Target, a death domain-containing protein: EVIKATGEHNTSTTRIKLDIKDLDIVIEELTILNHLPCHIWHDLGLQLGLYQPRLEDINEDNNGDSKKCFRQCMSAWLREEDKVREKGGHSWSSLATALDKEGKHSIATNIRDKYCK

Starting antibody Fv, numbered sequentially along each chain: VH: EVQLVESGGGLVQPGGSLRLSCAASGFTFSKYAMNWVRQAPGKGLEWVGEIYISSFGYTTHYAESVKGRFTISRDDSKNSLYLQMNSLKTEDTAVYYCARLSYSKRERETGKNAHGPWGQGTTVTVSS VL: DIVMTQTPLSLSVTPGQPASISCKSSQSLLYREGIYMLNWVLQKPGQSPQRLIYEASKRVSGVPDRFSGSGSGTDFTLKISRVEAEDVGVYYCMQRLEFTTFGQGTKLEIK

This is the structural model for those sequences.
């Protein structure tokens, strides 16, 4: 159900959705610029709509390496696997919302300020 | 041989606390998420919660019926899983099972050993 | 939470005859093409539960081939082609797509 906020129709050229080509930008923004610990990847993936068996498969495929798991998790999110669309899709706004739910409010605010205006 | 052995069950009054333990052997405990499942007398199986592994940040999830009262933890150096139960209610009376409910991608793809070992259970009775 | 509903809740079968148990989920259990995160678990009298079937249709090693699982989407079935006395117990469907939930159980008895 969408009651569109009246601001959804502004003339902004700001990119709302991401895709797989933006993976490096997303990784840099989260881990380098905002210092997000990579081990949060599992709970973040769940918040973003990825299924538990996918996250388990990612872990096994990467031998539990948190950095590799984080990257593969973000890649699956950008491809909109599982229930990602139902959780708001592959946008900076959806990512910020998931980060808020994981208690990363400062990072979520930074992302919203930078990409969602 | 794969084994899970629960302990720590007993009789406790409503409002009390109890800590259950589960000792694992025969598999690499630190590589698997672990679960608690309970069964009230004469009733079916009810998932209580799970704890993930180090690469997942040891995150936990709980059934709504126990959220805020139960805490799952693990000690990989001791191959042990724990369930701390606080503010116990009579409806928490059950046999508590430690279980590995997950199976690896390799087990799924090869068909080998998609077991999910369960312990024999430890009984918790919450009664005045 | 994904709700799992089993029918029947109780089943009496003559030895050697087939048995069938239905499980319905409140949402699709599809993980990816061809893979449904549905398990069947048996708890024999006085014993701990044990998995029989994973991914809707795959037998765990050592489970006799008289047990078969099928289904897709939200509708799943466990069949026993020829019930034996050792098959008595309570059968649960269990989903592992989003956390874990069990059906109510189906008690299988020999008549």
């Amino acid at each position: 159900e969408v009651i569109k906020a009246t601001g959804e129709h502004n003339t902004s050229t700001t990119r709302i959705k991401l895709d797989i080509k933006d993976l490096d930008i997303v990784i840099e923004e989260l881990t380098i610029l905002n210092h997000l610990p990579c081990h949060i990847w599992h709970d973040l993936g769940l918040q973003l709509g990825l299924y538990q068996p996918r996250l388990e498969d990612i872990n096994e495929d990467n031998n539990g390496d948190s950095k590799k798991c984080f990257r593969q998790c973000m890649s699956a999110w950008l491809r909109e696997e599982d229930k990602v669309r139902e959780k708001g899709g592959h946008s900076w706004s959806s990512l910020a919302t998931a980060l808020d739910k994981e208690g990363k409010h400062s990072i979520a605010t930074n992302i919203r300020d930078k990409y969602c205006k | 041989e794969v084994q899970l052995v629960e302990s720590g069950g007993g009789l406790v009054q409503p409002g009390g606390s109890l800590r259950l333990s589960c000792a694992a052997s025969g598999f690499t405990f630190s590589k698997y998420a672990m679960n608690w499942v309970r069964q009230a007398p004469g009733k079916g199986l009810e998932w209580v919660g799970e704890i993930y592994i180090s690469s997942f940040g040891y995150t936990t999830h709980y059934a709504e019926s126990v959220k805020g009262r139960f805490t799952i933890s693990r000690d990989d150096s001791k191959n042990s899983l724990y369930l701390q139960m606080n503010s116990l209610k009579t409806e928490d009376t059950a046999v508590y099972y430690c279980a590995r409910l997950s199976y690896s991608k390799r087990e799924r793809e090869t068909g080998k050993n998609a077991h999910g070992p369960w312990g024999q259970g430890t009984t918790v009775t919450v009664s005045s | 939470d994904i709700v799992m509903t089993q029918t029947p809740l109780s089943l009496s079968v003559t030895p050697g005859q087939p048995a069938s148990i239905s499980c319905k989920s409140s949402q699709s259990l599809l993980y990816r093409e061809g893979i449904y995160m549905l398990n069947w678990v048996l708890q024999k009298p006085g014993q701990s539960p044990q998995r029989l079937i994973y991914e809707a249709s795959k037998r765990v090693s050592g489970v006799p081939d008289r047990f078969s699982g099928s289904g897709s989407g939200t509708d799943f079935t466990l069949k026993i082609s020829r019930v034996e006395a050792e098959d008595v117990g309570v059968y649960y469907c269990m989903q592992r797509l989003e956390f874990t939930t069990f059906g109510q159980g189906t008690k299988l008895e020999i008549k």

The structures and binding effects described here came from prediction rather than measurement, and are best taken as plausible estimates.

The first variant, light F99M, was predicted to bind about as well as the starting design, which remained the baseline. The backbone of light Phe99, in CDR-L3, had formed a hydrogen bond with target Gln52, whereas methionine made no lasting contact. A new backbone hydrogen bond between light Leu97 and the same glutamine may have compensated.

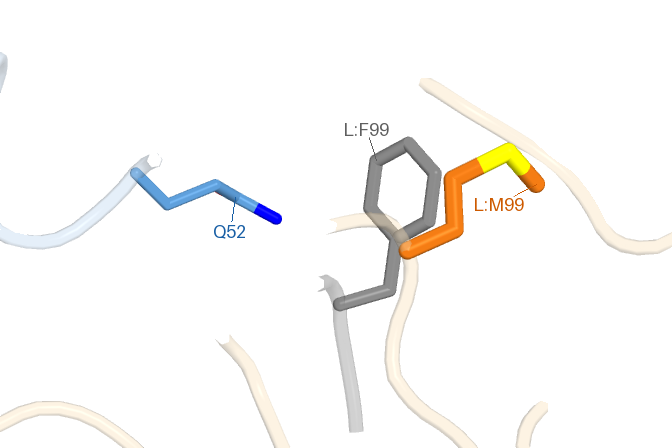
Light F99M beside target Gln52, with the old side chain in gray, the new one in orange and target residues in blue. Each close-up shows one of several predicted models, with close polar atoms joined by dashes; the description keeps to bonds found in a majority of the models.

The paired CDR-L1 replacements light L30T and Y31W were predicted to impair binding and were dropped. Light residue 30 only grazed target Tyr51 in either form. Light Tyr31 had rested against target Pro53 and Arg54 and hydrogen-bonded to target Asp57; tryptophan covered all three and target Tyr51, but lacked that bond. Loss of the hydroxyl was a plausible cause, although the replacements were not separated.

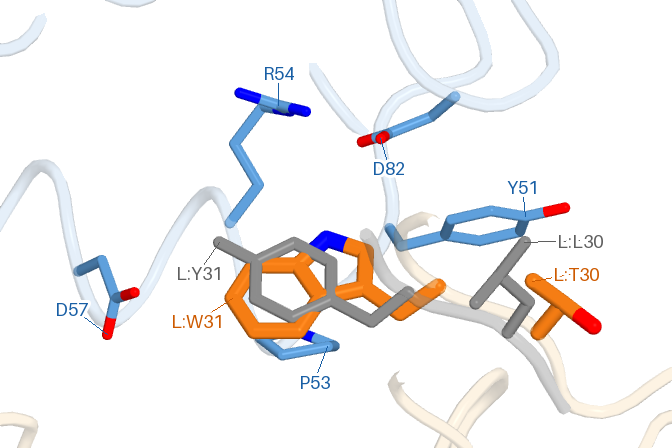
Light L30T and Y31W with target Tyr51, Pro53, Arg54 and Asp57.

Heavy Y52F, in CDR-H2, was predicted to improve binding and became the baseline. The tyrosine had lain against target His42 and hydrogen-bonded to target Gln52, while phenylalanine packed against both. Hydrogen bonds from heavy Thr59 to target Asp43 and from light Phe99 to target Gln52 also disappeared, so the contacts offered no clear explanation. Possibly the hydroxyl cost more to strip of water than its bond repaid.

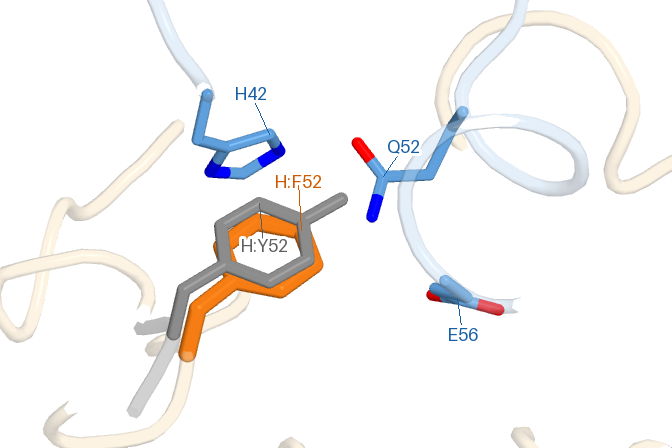
Heavy Y52F with target His42, Gln52 and Glu56.

On this baseline, heavy S104T was predicted to leave binding essentially unchanged and was not kept. Serine and threonine at this CDR-H3 position both made only glancing contact with target Glu60, which presumably gave the added methyl group little to do.

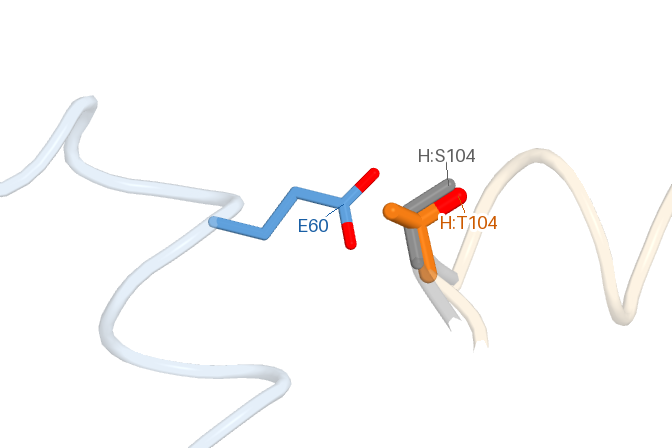
Heavy S104T beside target Glu60.

Heavy R106K, in the same loop, was predicted to be harmless but offered no advantage, so the baseline stood. The arginine had hydrogen-bonded to target Glu60 through its backbone, whereas lysine only brushed that residue. With the positive charge preserved, the bond appeared dispensable.

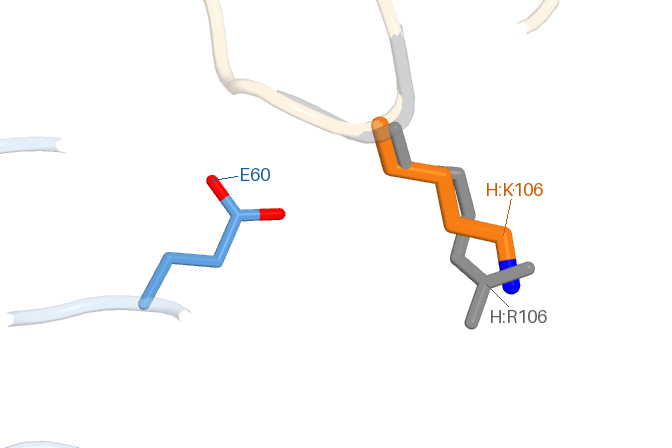
Heavy R106K beside target Glu60.

The heavy F52L variant was predicted to bind more weakly, and phenylalanine stayed. Leucine still packed against target His42 but no longer against target Gln52. Nearby, heavy Ser55 lost its backbone hydrogen bond to target Trp41, and heavy Phe56 lost contact with target Leu55. A flat ring probably filled this site and supported the loop better than a smaller, branched side chain.

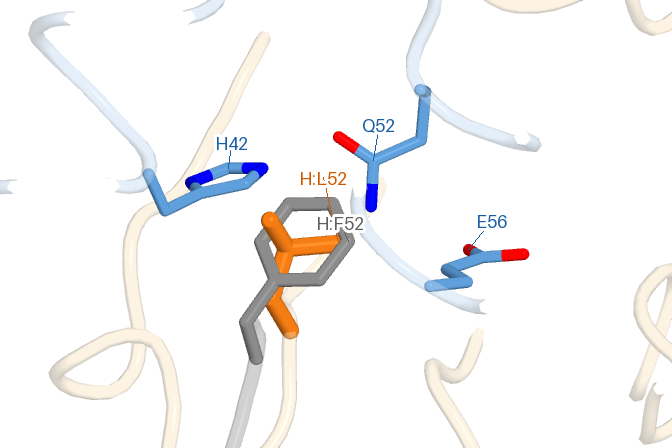
Heavy F52L with target His42, Gln52 and Glu56.

Combining heavy F52Y with light M37Q was predicted to diminish binding sharply, and neither was retained. The restored tyrosine regained its hydrogen bond to target Gln52, and light Gln37 lay against target Pro53 as methionine had, but heavy Phe56 lost its packing against target Leu55 and Glu56. Reversing the earlier favorable replacement probably accounted for part of the decline.

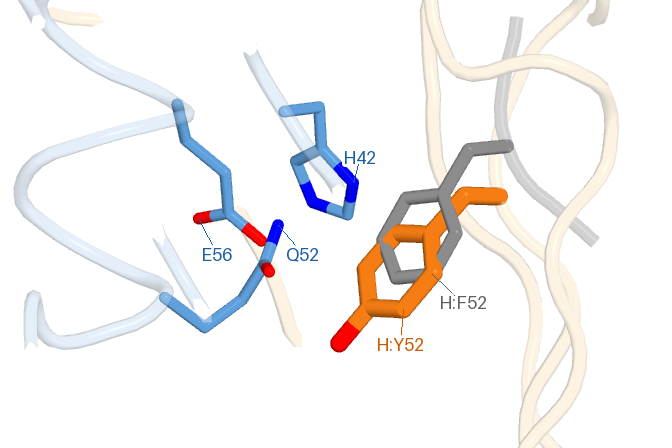
Heavy F52Y with target His42, Gln52 and Glu56.

Light M37Q alone was predicted to be harmful, though less so than the pair, and was also set aside. This CDR-L1 position again kept its contact with target Pro53, so the difference may have been chemical. Methionine offered the proline ring a nonpolar partner, whereas glutamine brought an amide that the ring could not hydrogen-bond with.

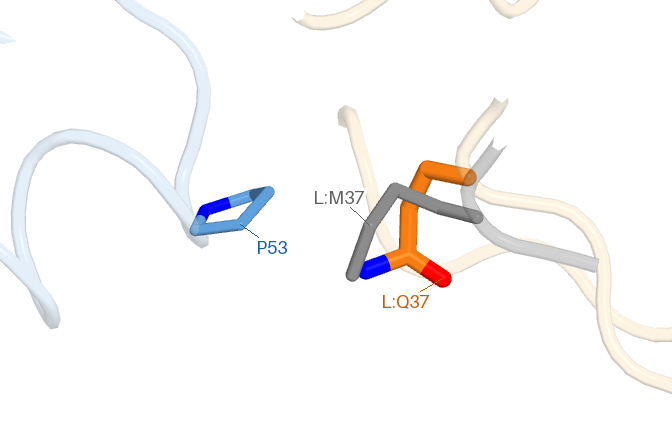
Light M37Q beside target Pro53.

A variant carrying heavy F52L and S55W was predicted to bind far worse and was discarded. Heavy Leu52 scarcely reached target His42 and Gln52. Heavy Ser55 had hydrogen-bonded to target Asn59 and, through its backbone, to target Trp41; tryptophan kept only the packing against target Gly64. Because the decline exceeded that of F52L alone, the bulky replacement of a small polar residue probably added to the damage.

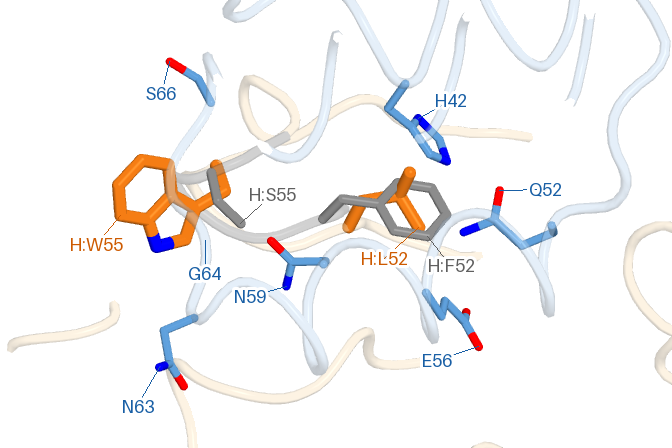
Heavy F52L and S55W with target His42, Gln52, Asn59, Gly64 and neighboring residues.

Heavy G57A was predicted to be neutral for binding, and glycine was retained. The glycine had no persistent partner, and alanine merely skimmed target His39. This CDR-H2 position seemed to have room for a methyl group without benefiting from one.

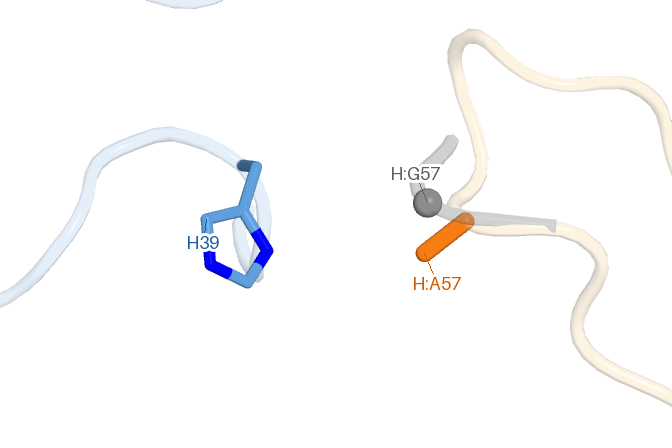
Heavy G57A beside target His39.

Predicted binding changed little with heavy T59A, which left the baseline in place. The threonine had hydrogen-bonded to target His42 and leaned on target Asp43, while alanine hardly met either. Its hydrogen bond had already switched partners between designs, consistent with a loose interaction of little net value.

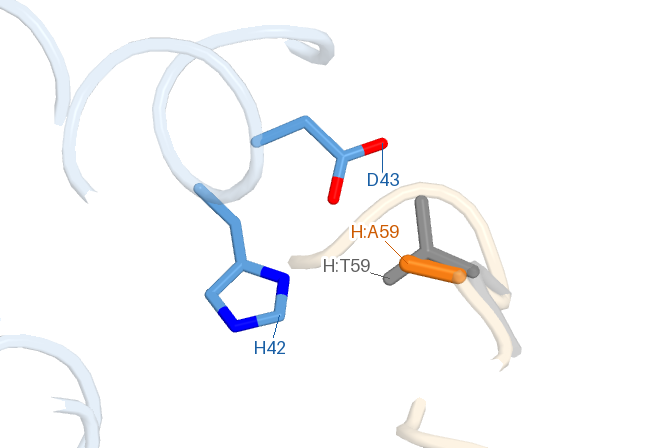
Heavy T59A with target His42 and Asp43.

Light Y31R was predicted to impair binding severely and was not adopted. Arginine formed a salt bridge with target Asp57 in place of the tyrosine's hydrogen bond, and both touched target Pro53 and bonded to its backbone. However, it gave up the packing against target Arg54, and heavy Lys105 no longer rested on target Asp57. A flexible cation near another arginine was apparently a poor substitute for the phenolic ring, even with an acidic partner available.

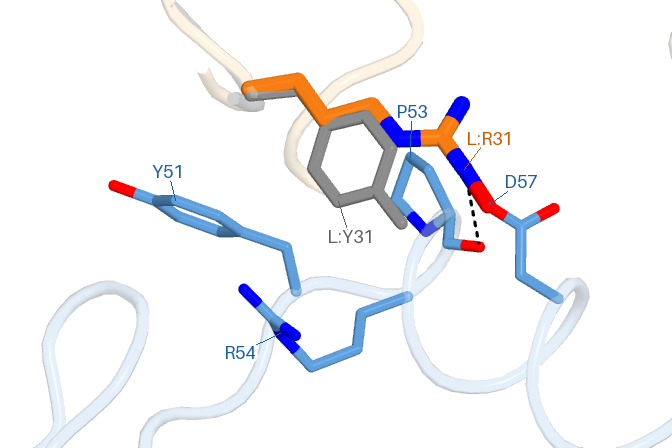
Light Y31R with target Tyr51, Pro53, Arg54 and Asp57.

Together, light Q27P and R32K were predicted to boost binding, and both entered the baseline. Light Gln27 had only grazed target Lys83, and proline made no stable contact. Light Arg32 had sat close to the likewise positive target Arg54, whereas lysine avoided that encounter and lightly touched target Asp57. Light Phe99 also gained packing against target Leu46. Reduced repulsion or a stiffer CDR-L1 could have contributed, but neither replacement was examined alone.

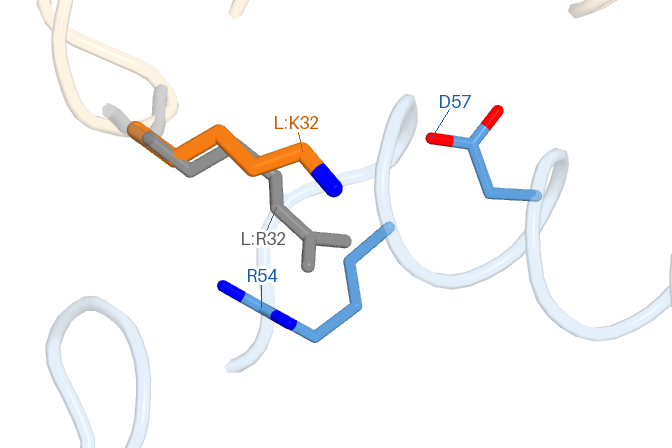
Light R32K with target Arg54 and Asp57.

The light L97W variant was predicted to bind much more weakly than this new baseline, so leucine stayed. The leucine had packed against target Tyr51, and tryptophan added contact with target Pro53 and a backbone hydrogen bond to target Gln52. Elsewhere, however, light Phe99 parted from target Leu46, heavy Phe56 parted from target Leu55, and heavy Thr59 lost its bond to target His42. The large indole may have gained local contacts at the expense of the overall fit.

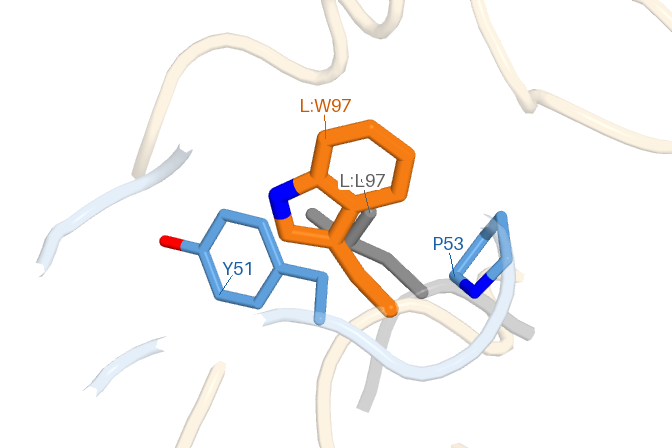
Light L97W with target Tyr51 and Pro53.

With heavy F56T, the Fv was predicted to bind much more tightly, and this variant became the baseline. Phenylalanine had spanned target Trp41, His42, Leu55, Glu56 and Asn59, of which threonine touched only the first two. In exchange, heavy Glu50 gained a hydrogen bond to target Gln52, heavy Lys105 packed against target Glu60, and heavy Thr59 moved its bond from target His42 to Asp43. The smaller residue may have let the heavy loops settle more comfortably against the target helices.

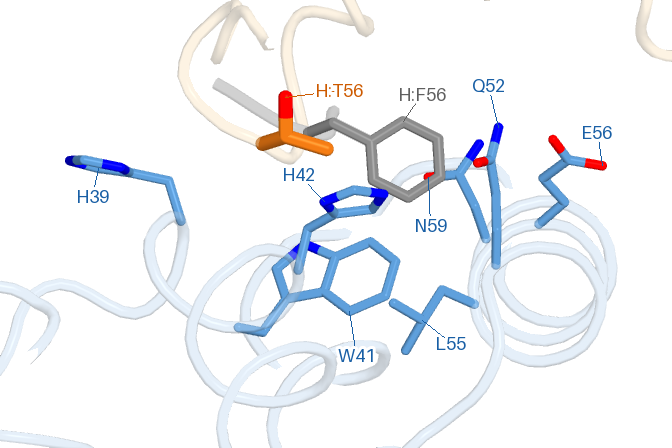
Heavy F56T with target Trp41, His42, Leu55, Glu56, Asn59 and neighboring residues.

Heavy T56Y combined with heavy S104T was predicted to diminish binding and was not carried forward. The tyrosine reached target Asn59 as well as Trp41 and His42, and heavy Thr104 packed against target Glu60, which serine had only skimmed. Light Tyr31, however, lost a hydrogen bond to the backbone of target Arg54, suggesting a disturbance that extended across the interface.

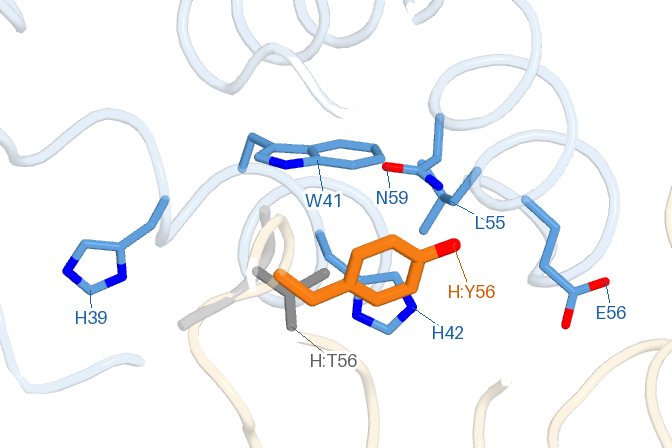
Heavy T56Y from the paired variant, with target Trp41, His42, Asn59 and neighboring residues.

On its own, heavy T56Y was predicted to be very harmful, and the baseline was kept. Tyrosine again added contact with target Asn59, and light Tyr31 again lost its bond to target Arg54. Both aromatic residues tried at heavy position 56 thus fared far worse than threonine, pointing to bulk as the likely problem. Heavy Thr104 may have softened the penalty in the paired variant, although it had been neutral earlier.

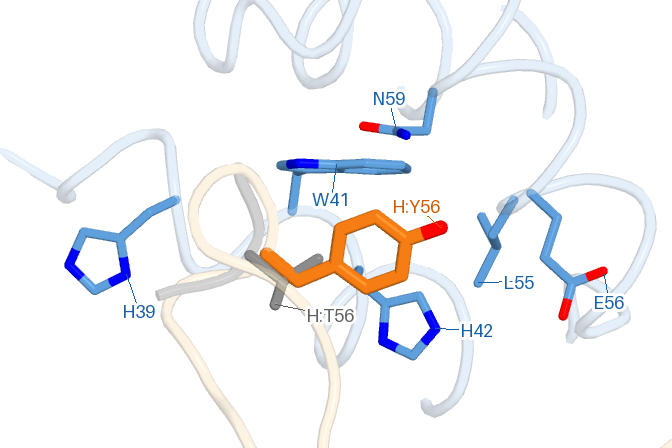
Heavy T56Y alone, with target Trp41, His42, Asn59 and neighboring residues.

The best design overall carried heavy Y52F and F56T with light Q27P and R32K, and was predicted to bind far better than the starting Fv.

Final sequence: VH: EVQLVESGGGLVQPGGSLRLSCAASGFTFSKYAMNWVRQAPGKGLEWVGEIFISSTGYTTHYAESVKGRFTISRDDSKNSLYLQMNSLKTEDTAVYYCARLSYSKRERETGKNAHGPWGQGTTVTVSS VL: DIVMTQTPLSLSVTPGQPASISCKSSPSLLYKEGIYMLNWVLQKPGQSPQRLIYEASKRVSGVPDRFSGSGSGTDFTLKISRVEAEDVGVYYCMQRLEFTTFGQGTKLEIK

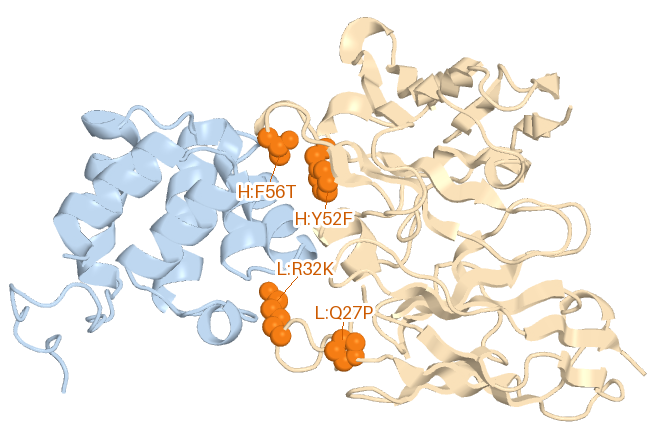
The final complex, with the target in pale blue, the Fv in pale orange and side chains that differ from the start as orange spheres.

Against this target, the predictions favored a CDR-H2 with one aromatic ring and compact neighbors: phenylalanine at heavy 52 against target His42 and Gln52, threonine at heavy 56 against target Trp41 and His42, and probably a small hydrogen-bonding residue at heavy 55 near target Asn59. Around target Tyr51 and Pro53, they favored moderately sized nonpolar residues, light Met37 and Leu97, together with light Tyr31, whose ring packed while its hydroxyl reached target Asp57. Light Pro27 and Lys32 were favored as a pair.

The modelled interface also held salt bridges from heavy Lys105, heavy Arg108 and light Arg96 to target Asp61, Asp57 and Glu56, respectively, and from light Glu98 to target Lys83, although none of these binder residues was varied. The predictions argued against aromatic bulk at heavy 56, tryptophan at light 97 and probably heavy 55, tyrosine or leucine at heavy 52, glutamine at light 37 and arginine at light 31. Overall, they favored side chains whose size and polarity suited their site over those that simply touched more of the target.